How does a binder grip a surface that mixes acidic and basic side chains with small greasy patches and exposed backbone? Every polar group it covers gives up water and needs a partner in return. That is the problem a DUF1488 domain-containing protein from Roseovarius poses for the nanobody variants compared here. Every structure and every verdict on binding below comes from computation, with no experiment behind it.

Target sequence: MIIRQFRFDDLRFSSDAEEHRAIAILTTDISTLCLMTSAKLQSDVPPASLAEALAEDALRQIRRMPEYRRQADAVQVAEDAPKEFQRAS

Starting nanobody: QLQLVESGGGLVQAGGSMRLSCAASGSISSYFMGWHRQAPGKQRELVAAILGGLKIYDDSVKGRFTISRDNTKNTVYLQMNSLKVEDTAVYYCARDSSGSYGGDSYWGQGTQVTVSS

Predicted structure:
Amino acid sequence: MIIRQFRFDDLRFSSDAEEHRAIAILTTDISTLCLMTSAKLQSDVPPASLAEALAEDALRQIRRMPEYRRQADAVQVAEDAPKEFQRAS
Amino acid sequence: QLQLVESGGGLVQAGGSMRLSCAASGSISSYFMGWHRQAPGKQRELVAAILGGLKIYDDSVKGRFTISRDNTKNTVYLQMNSLKVEDTAVYYCARDSSGSYGGDSYWGQGTQVTVSS
Repeated sequence: MIIRQFRFDDLRFSSDAEEHRAIAILTTDISTLCLMTSAKLQSDVPPASLAEALAEDALRQIRRMPEYRRQADAVQVAEDAPKEFQRAS
Repeated sequence: QLQLVESGGGLVQAGGSMRLSCAASGSISSYFMGWHRQAPGKQRELVAAILGGLKIYDDSVKGRFTISRDNTKNTVYLQMNSLKVEDTAVYYCARDSSGSYGGDSYWGQGTQVTVSS
């Protein structure tokens, strides 16, 4: 699978869980994937650090799928994907 | 087991440019690679991260810094332009640096960047 774009939508923070959540929308060479992503980070975390954590959570979830967990490089990101990760803020 | 080695740091005048390199002992092509920096008395902070063609920048460096990678050389770069005294820090290369989800993070030993006025 080759991921061509990451987008995060509907970003919110839950004070009860101390957790950020967003809908990750991944455009791939096969289909579009939608995943609920989260990051257990304090509310004042820098936006770049939050974006990194949400992207890492999305990738972790994909790599745990039965289709991909047996091969280290089964999930790749296209080199011509959009140059900048878009944050909800 | 993965080893990351930073190079290219040194002394530079404000307004100048510098390029950092991070050589990895293994494949980086499917992993989130990043540059962090730590100034004296400050917490380490994310500067830039890359996953394939996807790039993330801290707001303080947008438009001045460019992260890139060469997967055939297992190397990540940070091109730093229009350097400011505030950019003075030890710069660290990392793989999967967030730590929020219990995955393994790998860090280099760092390279010093000093920006003089």

Numbering runs sequentially along each chain, without an antibody scheme. Each mutant is made from and compared with the reference, the best design so far.

## G53L and D58V

In the binder's CDR2, G53 makes a backbone hydrogen bond with target A78, and D58 grazes target A48. What happens when G53L and D58V make both hydrophobic?

The pair is computed to be strongly unfavorable, and no reliable pose emerges. Leucine may disturb the backbone pairing, though either swap could be responsible.

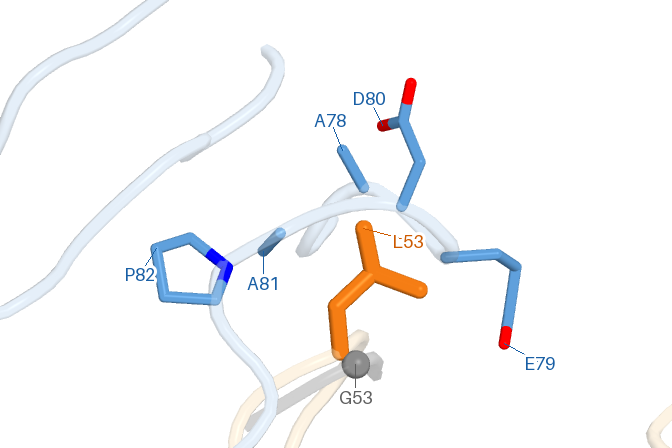
G53L is overlaid on the reference pose near target A78 and E79, with the old side chain gray, the new one orange and target residues blue. Throughout, dashed lines are the polar contacts of just the one model drawn; the discussion ignores those that don't recur across predictions.

## Y101D and G103S

In CDR3, Y101 bonds to the backbone of target S38 and A39 and rests against D57 and R60, while binder G103 has no lasting contact. How do Y101D and G103S fare?

By the model, this mutant is far less likely to bind, and its placement is uncertain. Aspartate might repel target D57, or the loop might need glycine's flexibility.

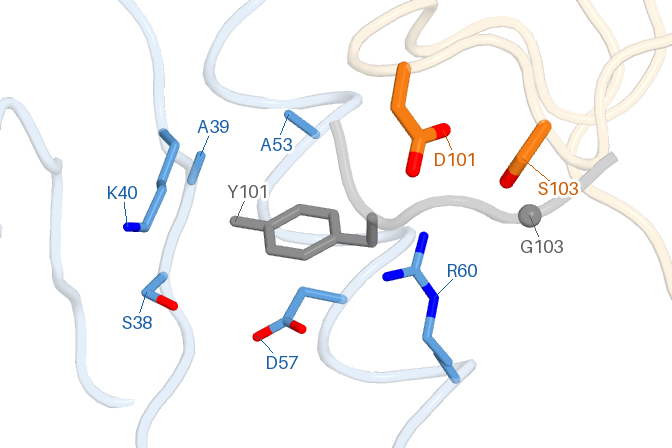
Y101D and G103S are overlaid on the reference pose near target S38, A39, D57 and R60.

## K55E

K55 in CDR2 pairs its backbone with target K83 and F85. Does reversing its charge with K55E matter?

The swap is computed to be favorable and joins the reference. E55 keeps the backbone bond to target K83 and now lies against that residue, although the bond to F85 goes and binder L51 and I56 shed some packing. Replacing a positive charge with a negative one beside a lysine probably explains the gain.

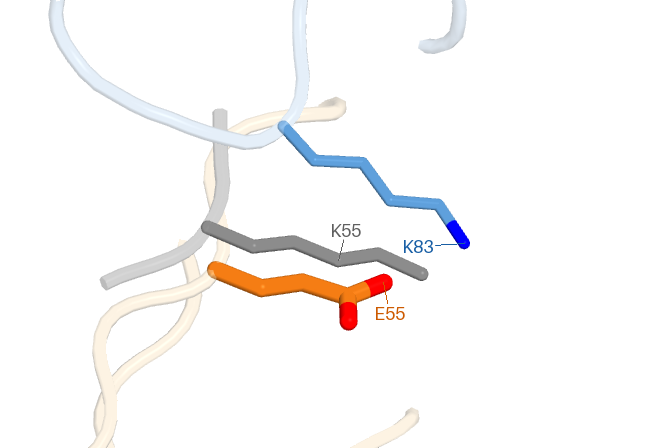
K55E is shown beside target K83.

## D96G and S97R

In CDR3, D96 sits near target E56, and S97 hydrogen-bonds to target E52. What should we expect from D96G with S97R?

The model rates this mutant more likely to bind, and both swaps carry forward. R97 forms a salt bridge with target E52 and contacts S49 and A53, while G96 hardly reaches the target. Binder S98 loses its bonds to target E56. Relief of acid-to-acid repulsion and the new bridge are both plausible causes, but this pair cannot separate them.

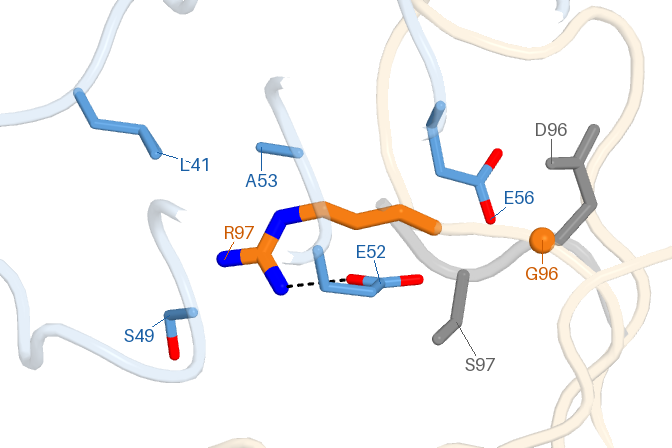
D96G and S97R appear with target S49, E52, A53 and E56.

## R97K and G102Y

Binder R97 now bridges to target E52, and G102, further along CDR3, brushes target R60. What if R97K keeps the charge while G102Y adds a ring?

The combination is computed to be highly unfavorable, with no dependable pose. Lysine may fit differently, or tyrosine may crowd the loop.

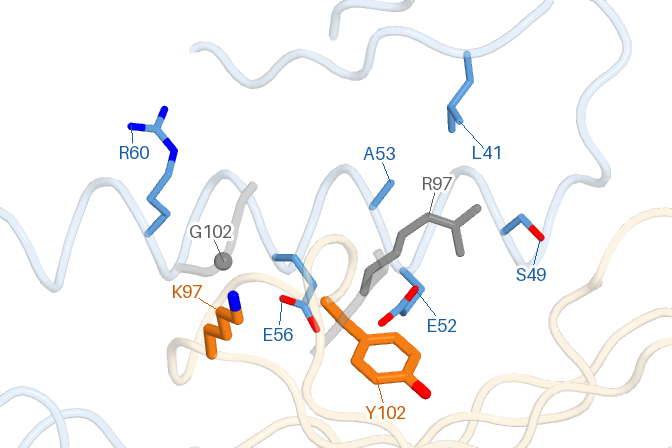
R97K and G102Y are overlaid on the reference pose near target E52, E56 and R60.

## G53K and R97V

Binder G53 pairs with target A78, and binder R97 with target E52. How does moving the positive charge from CDR3 to CDR2, through G53K and R97V, turn out?

Binding becomes much less likely by the model, which cannot settle on a complex. Both mutants that replace G53 so far fare badly, suggesting a need for glycine, but neither isolates it.

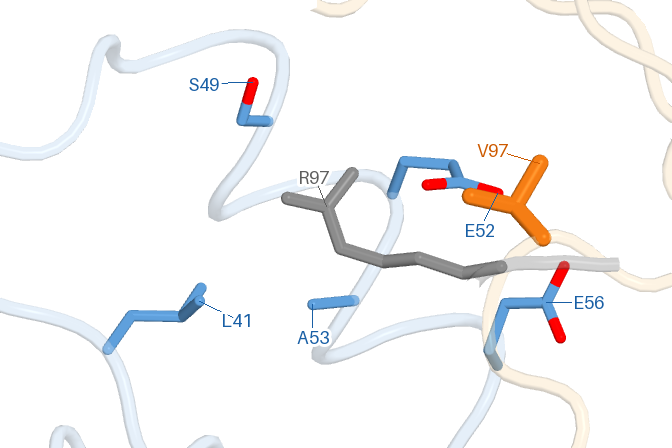
R97V is overlaid on the reference pose near target S49, E52 and A53.

## Y57W and D58I

In CDR2, Y57 and D58 skim target A48, and D58 also skims target P46. What comes of offering more hydrophobic surface with Y57W and D58I?

The result is computed to be very unfavorable. There are no trustworthy contacts to explain it, and neither swap can be singled out.

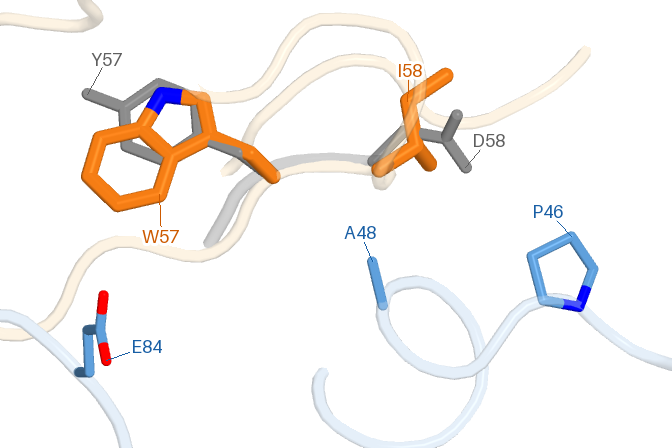
Y57W and D58I are overlaid on the reference pose near target P46, A48 and E84.

## S30D

S30 in CDR1 hydrogen-bonds with target R63, D73 and Q76. With both a base and an acid nearby, which way does S30D go?

This mutant is far less likely to bind, by the model, and lacks a clear pose. A carboxylate beside target D73 may cost more than any attraction to R63 repays.

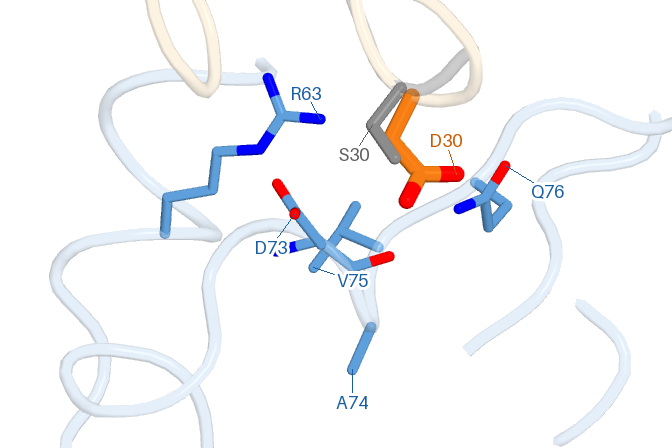
S30D is overlaid on the reference pose among target R63, D73 and Q76.

## R97Y and G102Y

Binder R97 lies against target S49, E52 and A53, while binder G102 just reaches target R60. What do aromatic rings at both, R97Y and G102Y, do?

They are computed to be strongly unfavorable, leaving no credible pose. G102Y is shared with an earlier poor mutant, which makes it a suspect, though position 97 changes both times.

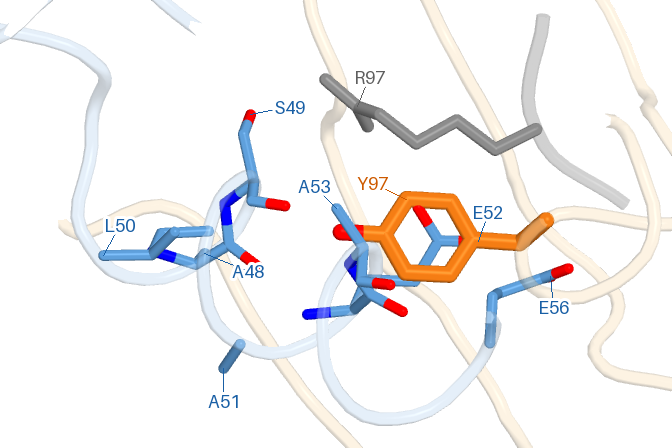
R97Y is overlaid on the reference pose near target S49, E52 and A53.

## Y101F

In the current reference, binder Y101 contacts target A39 and D57 and hydrogen-bonds with K40 and R60. How much changes when Y101F removes its hydroxyl?

The mutant is about as likely to bind, by the model, so the reference keeps tyrosine. F101 holds no steady contact, which suggests that tyrosine's interactions contribute little.

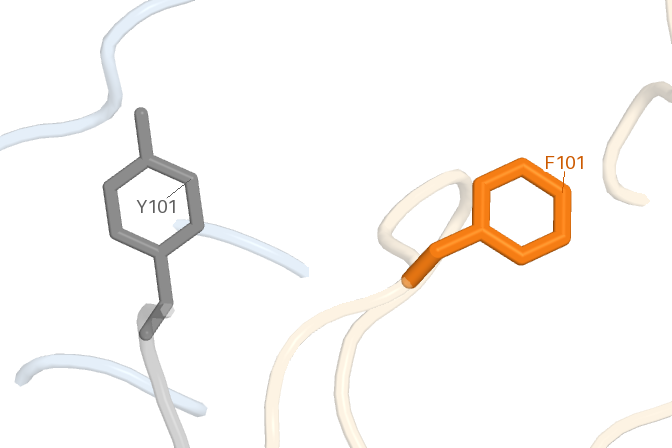
Y101F is shown with the old binder overlaid on the new pose and no target residue close enough to draw.

## L51Q and Y101T

L51 in CDR2 rests on target V77, and binder Y101 on target A39 and D57. Where do the polar swaps L51Q and Y101T lead?

The model finds binding far less likely and gives no firm placement. Since Y101's contacts seem dispensable, losing leucine's hydrophobic contact is a reasonable explanation, although threonine could also upset CDR3.

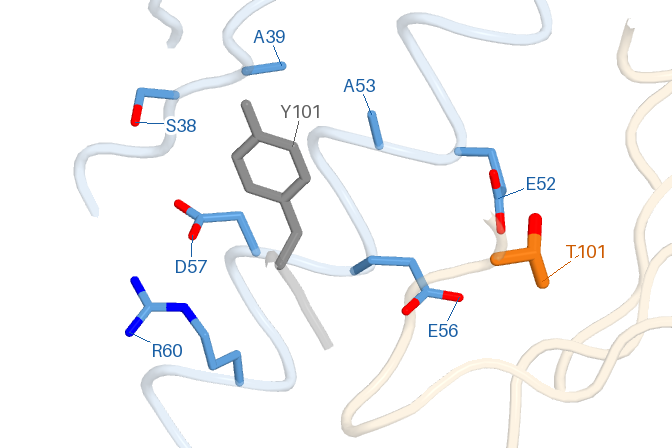
Y101T is overlaid on the reference pose near target A39, D57 and R60.

## L54N

L54 in CDR2 leans on target E84 and F85. What is the effect of L54N, similar in size but polar?

It is computed to be highly unfavorable, and the pose is unresolved. An amide is probably a poor substitute for leucine against the ring of target F85.

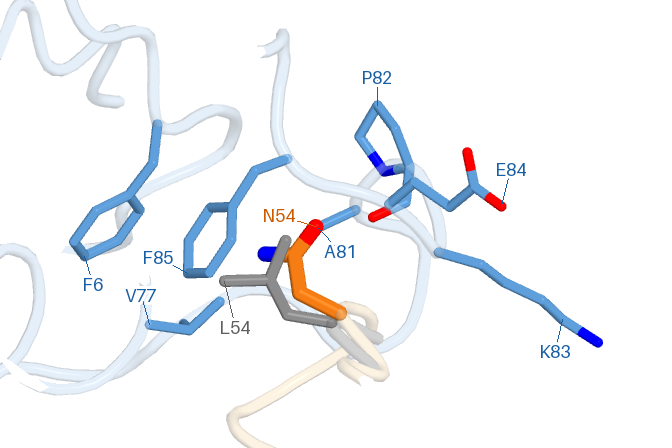
L54N is overlaid on the reference pose near target F6, E84 and F85.

## A49H

A49, at the start of CDR2, only grazes target E52. What happens when A49H extends a hydrogen-bonding ring toward that acid?

By the model, the mutant is much less likely to bind, with no convincing pose. The rigid ring may not fit so close to the binder's backbone.

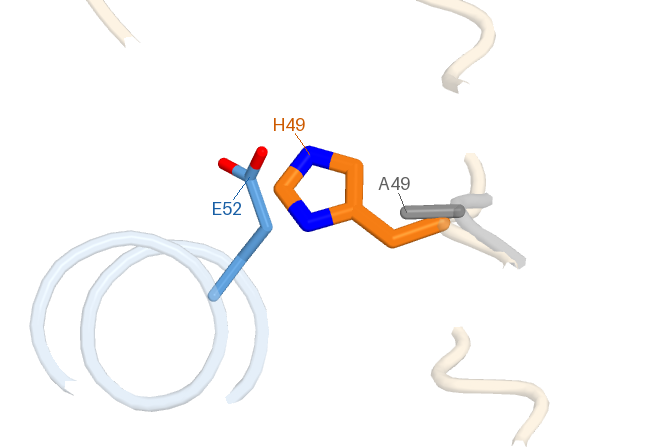
A49H is overlaid on the reference pose beside target E52.

## G52F

G52 in CDR2 lightly touches target V77, A78 and E79. How does the large hydrophobic side chain of G52F fare here?

The swap is computed to be very unfavorable, and no reliable complex forms. A ring could obstruct the neighboring backbone bond between binder G53 and target A78.

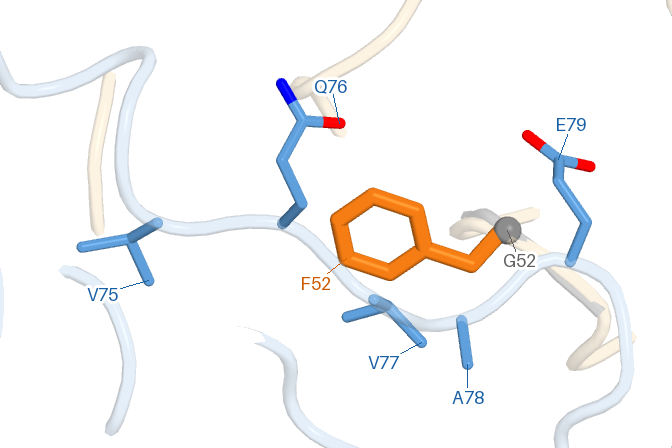
G52F is overlaid on the reference pose near target V77, A78 and E79.

## A49R

Return to binder A49 and its faint contact with target E52. What about the long, flexible, positive side chain of A49R?

The model makes this mutant less likely to bind, so alanine stays. R49 does form a salt bridge with target E52, but the pose shifts: CDR1 rearranges its bonds around target D73, and binder F32 leaves target L59. Arginine may bend where histidine cannot, yet accommodating it seems to cost more than the bridge returns.

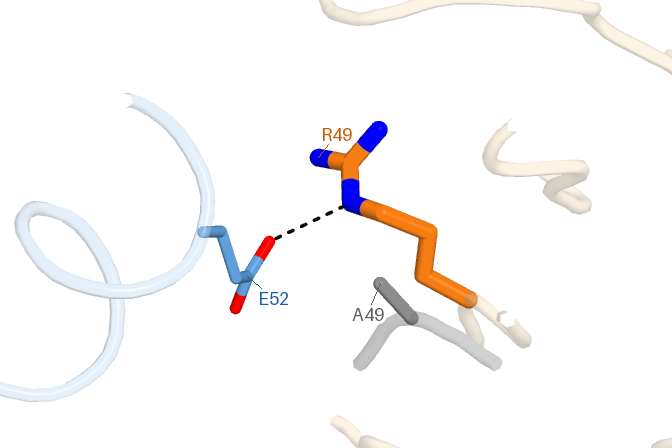
A49R is shown with target E52.

## S30Y

Binder S30 sits among its hydrogen-bond partners, target R63, D73 and Q76. What follows if S30Y keeps a hydroxyl but mounts it on a ring?

The change is computed to be strongly unfavorable, without a settled pose. Together with S30D, it suggests that this spot suits a small, uncharged residue.

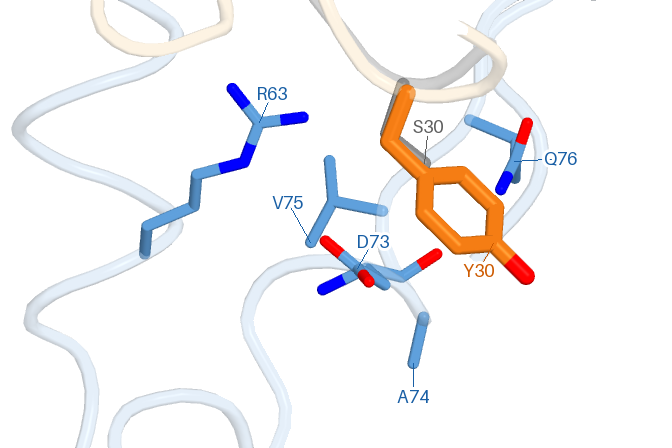
S30Y is overlaid on the reference pose among target R63, D73 and Q76.

## G96M

G96 in CDR3 scarcely meets target E52 and E56. How does G96M, which adds a side chain without a charge, compare?

Binding is far less likely, by the model, and the arrangement is uncertain. Space or backbone flexibility may matter here as well as charge.

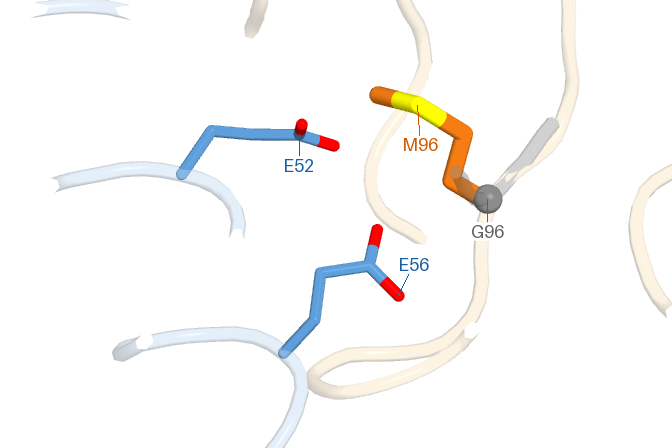
G96M is overlaid on the reference pose near target E52 and E56.

## R97N

Binder R97 has its salt bridge to target E52 and its packing against S49 and A53. What does the shorter, neutral R97N bring?

It is computed to be favorable and becomes the reference. N97 makes a backbone hydrogen bond to target E56. Binder S98 regains a bond to E56 and contacts target L59, and framework L46 again meets target E52, while binder Y101 loses contacts. A smaller residue probably lets its neighbors settle closer, outweighing the lost bridge.

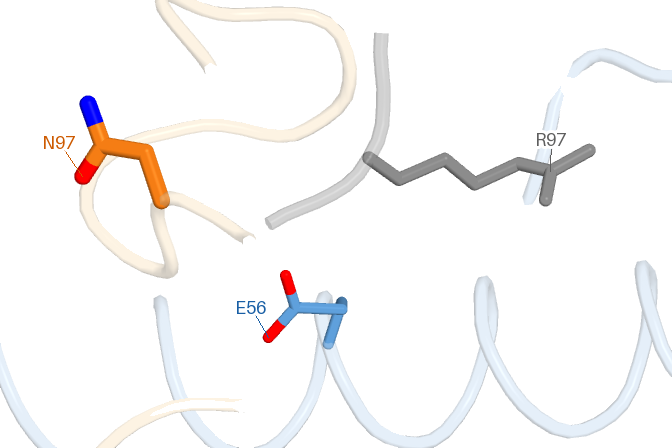
R97N is shown near target E56, with the old binder overlaid on the new pose.

## G52P

Binder G52 still skims target V77, A78 and E79. What results from stiffening CDR2 with G52P?

Proline is computed to be highly unfavorable, with no dependable pose. Since phenylalanine also fares badly, the loop probably needs glycine's small size or unusual backbone angles.

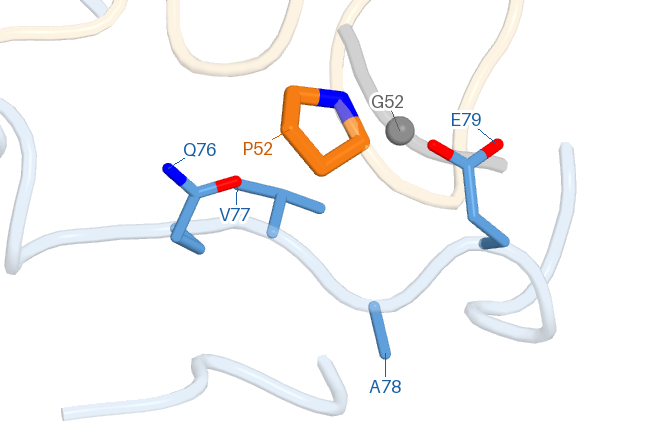
G52P is overlaid on the reference pose near target V77, A78 and E79.

## What the target wants

The best design overall is the R97N mutant, which differs from the start by K55E, D96G and S97N. By the model, it is far more likely to bind than the starting nanobody, and its interface is predicted with confidence.

Final sequence: QLQLVESGGGLVQAGGSMRLSCAASGSISSYFMGWHRQAPGKQRELVAAILGGLEIYDDSVKGRFTISRDNTKNTVYLQMNSLKVEDTAVYYCARGNSGSYGGDSYWGQGTQVTVSS

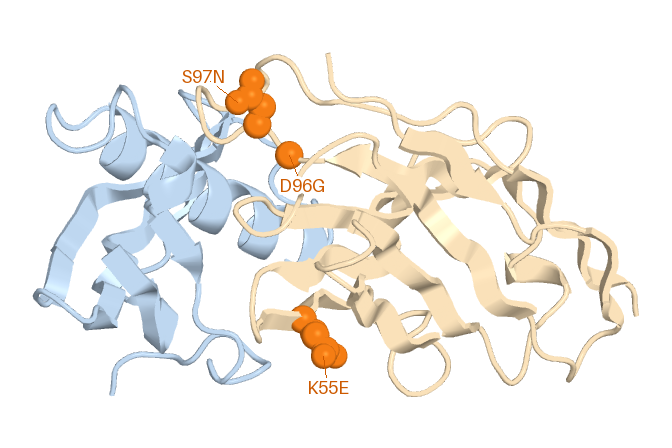
The whole final complex shows the target in pale blue and the binder in pale orange, with side chains that differ from the start as orange spheres.

The predictions favor a CDR2 that pairs backbone with backbone, through binder G53 to target A78 and binder E55 to target K83, with glycine at 52 and glutamate over lysine at 55. Hydrophobic side chains accompany those bonds: binder L51 meets target V77, binder L54 and I56 meet target F85, and binder F32 and L46 cover the target helix from A48 to L59.

Along that helix's acidic face, the predictions favor compact, neutral CDR3 residues, namely G96, N97 and S98. In CDR1 they prefer the small, polar S30 beside target D73, while binder position 101 accepts either tyrosine or phenylalanine. They argue against bulk at binder positions 30, 49, 52 and 96, proline at 52, an acid at 30 and a polar amide at 54. They also caution against a salt bridge to target E52 when it comes at the expense of neighboring contacts.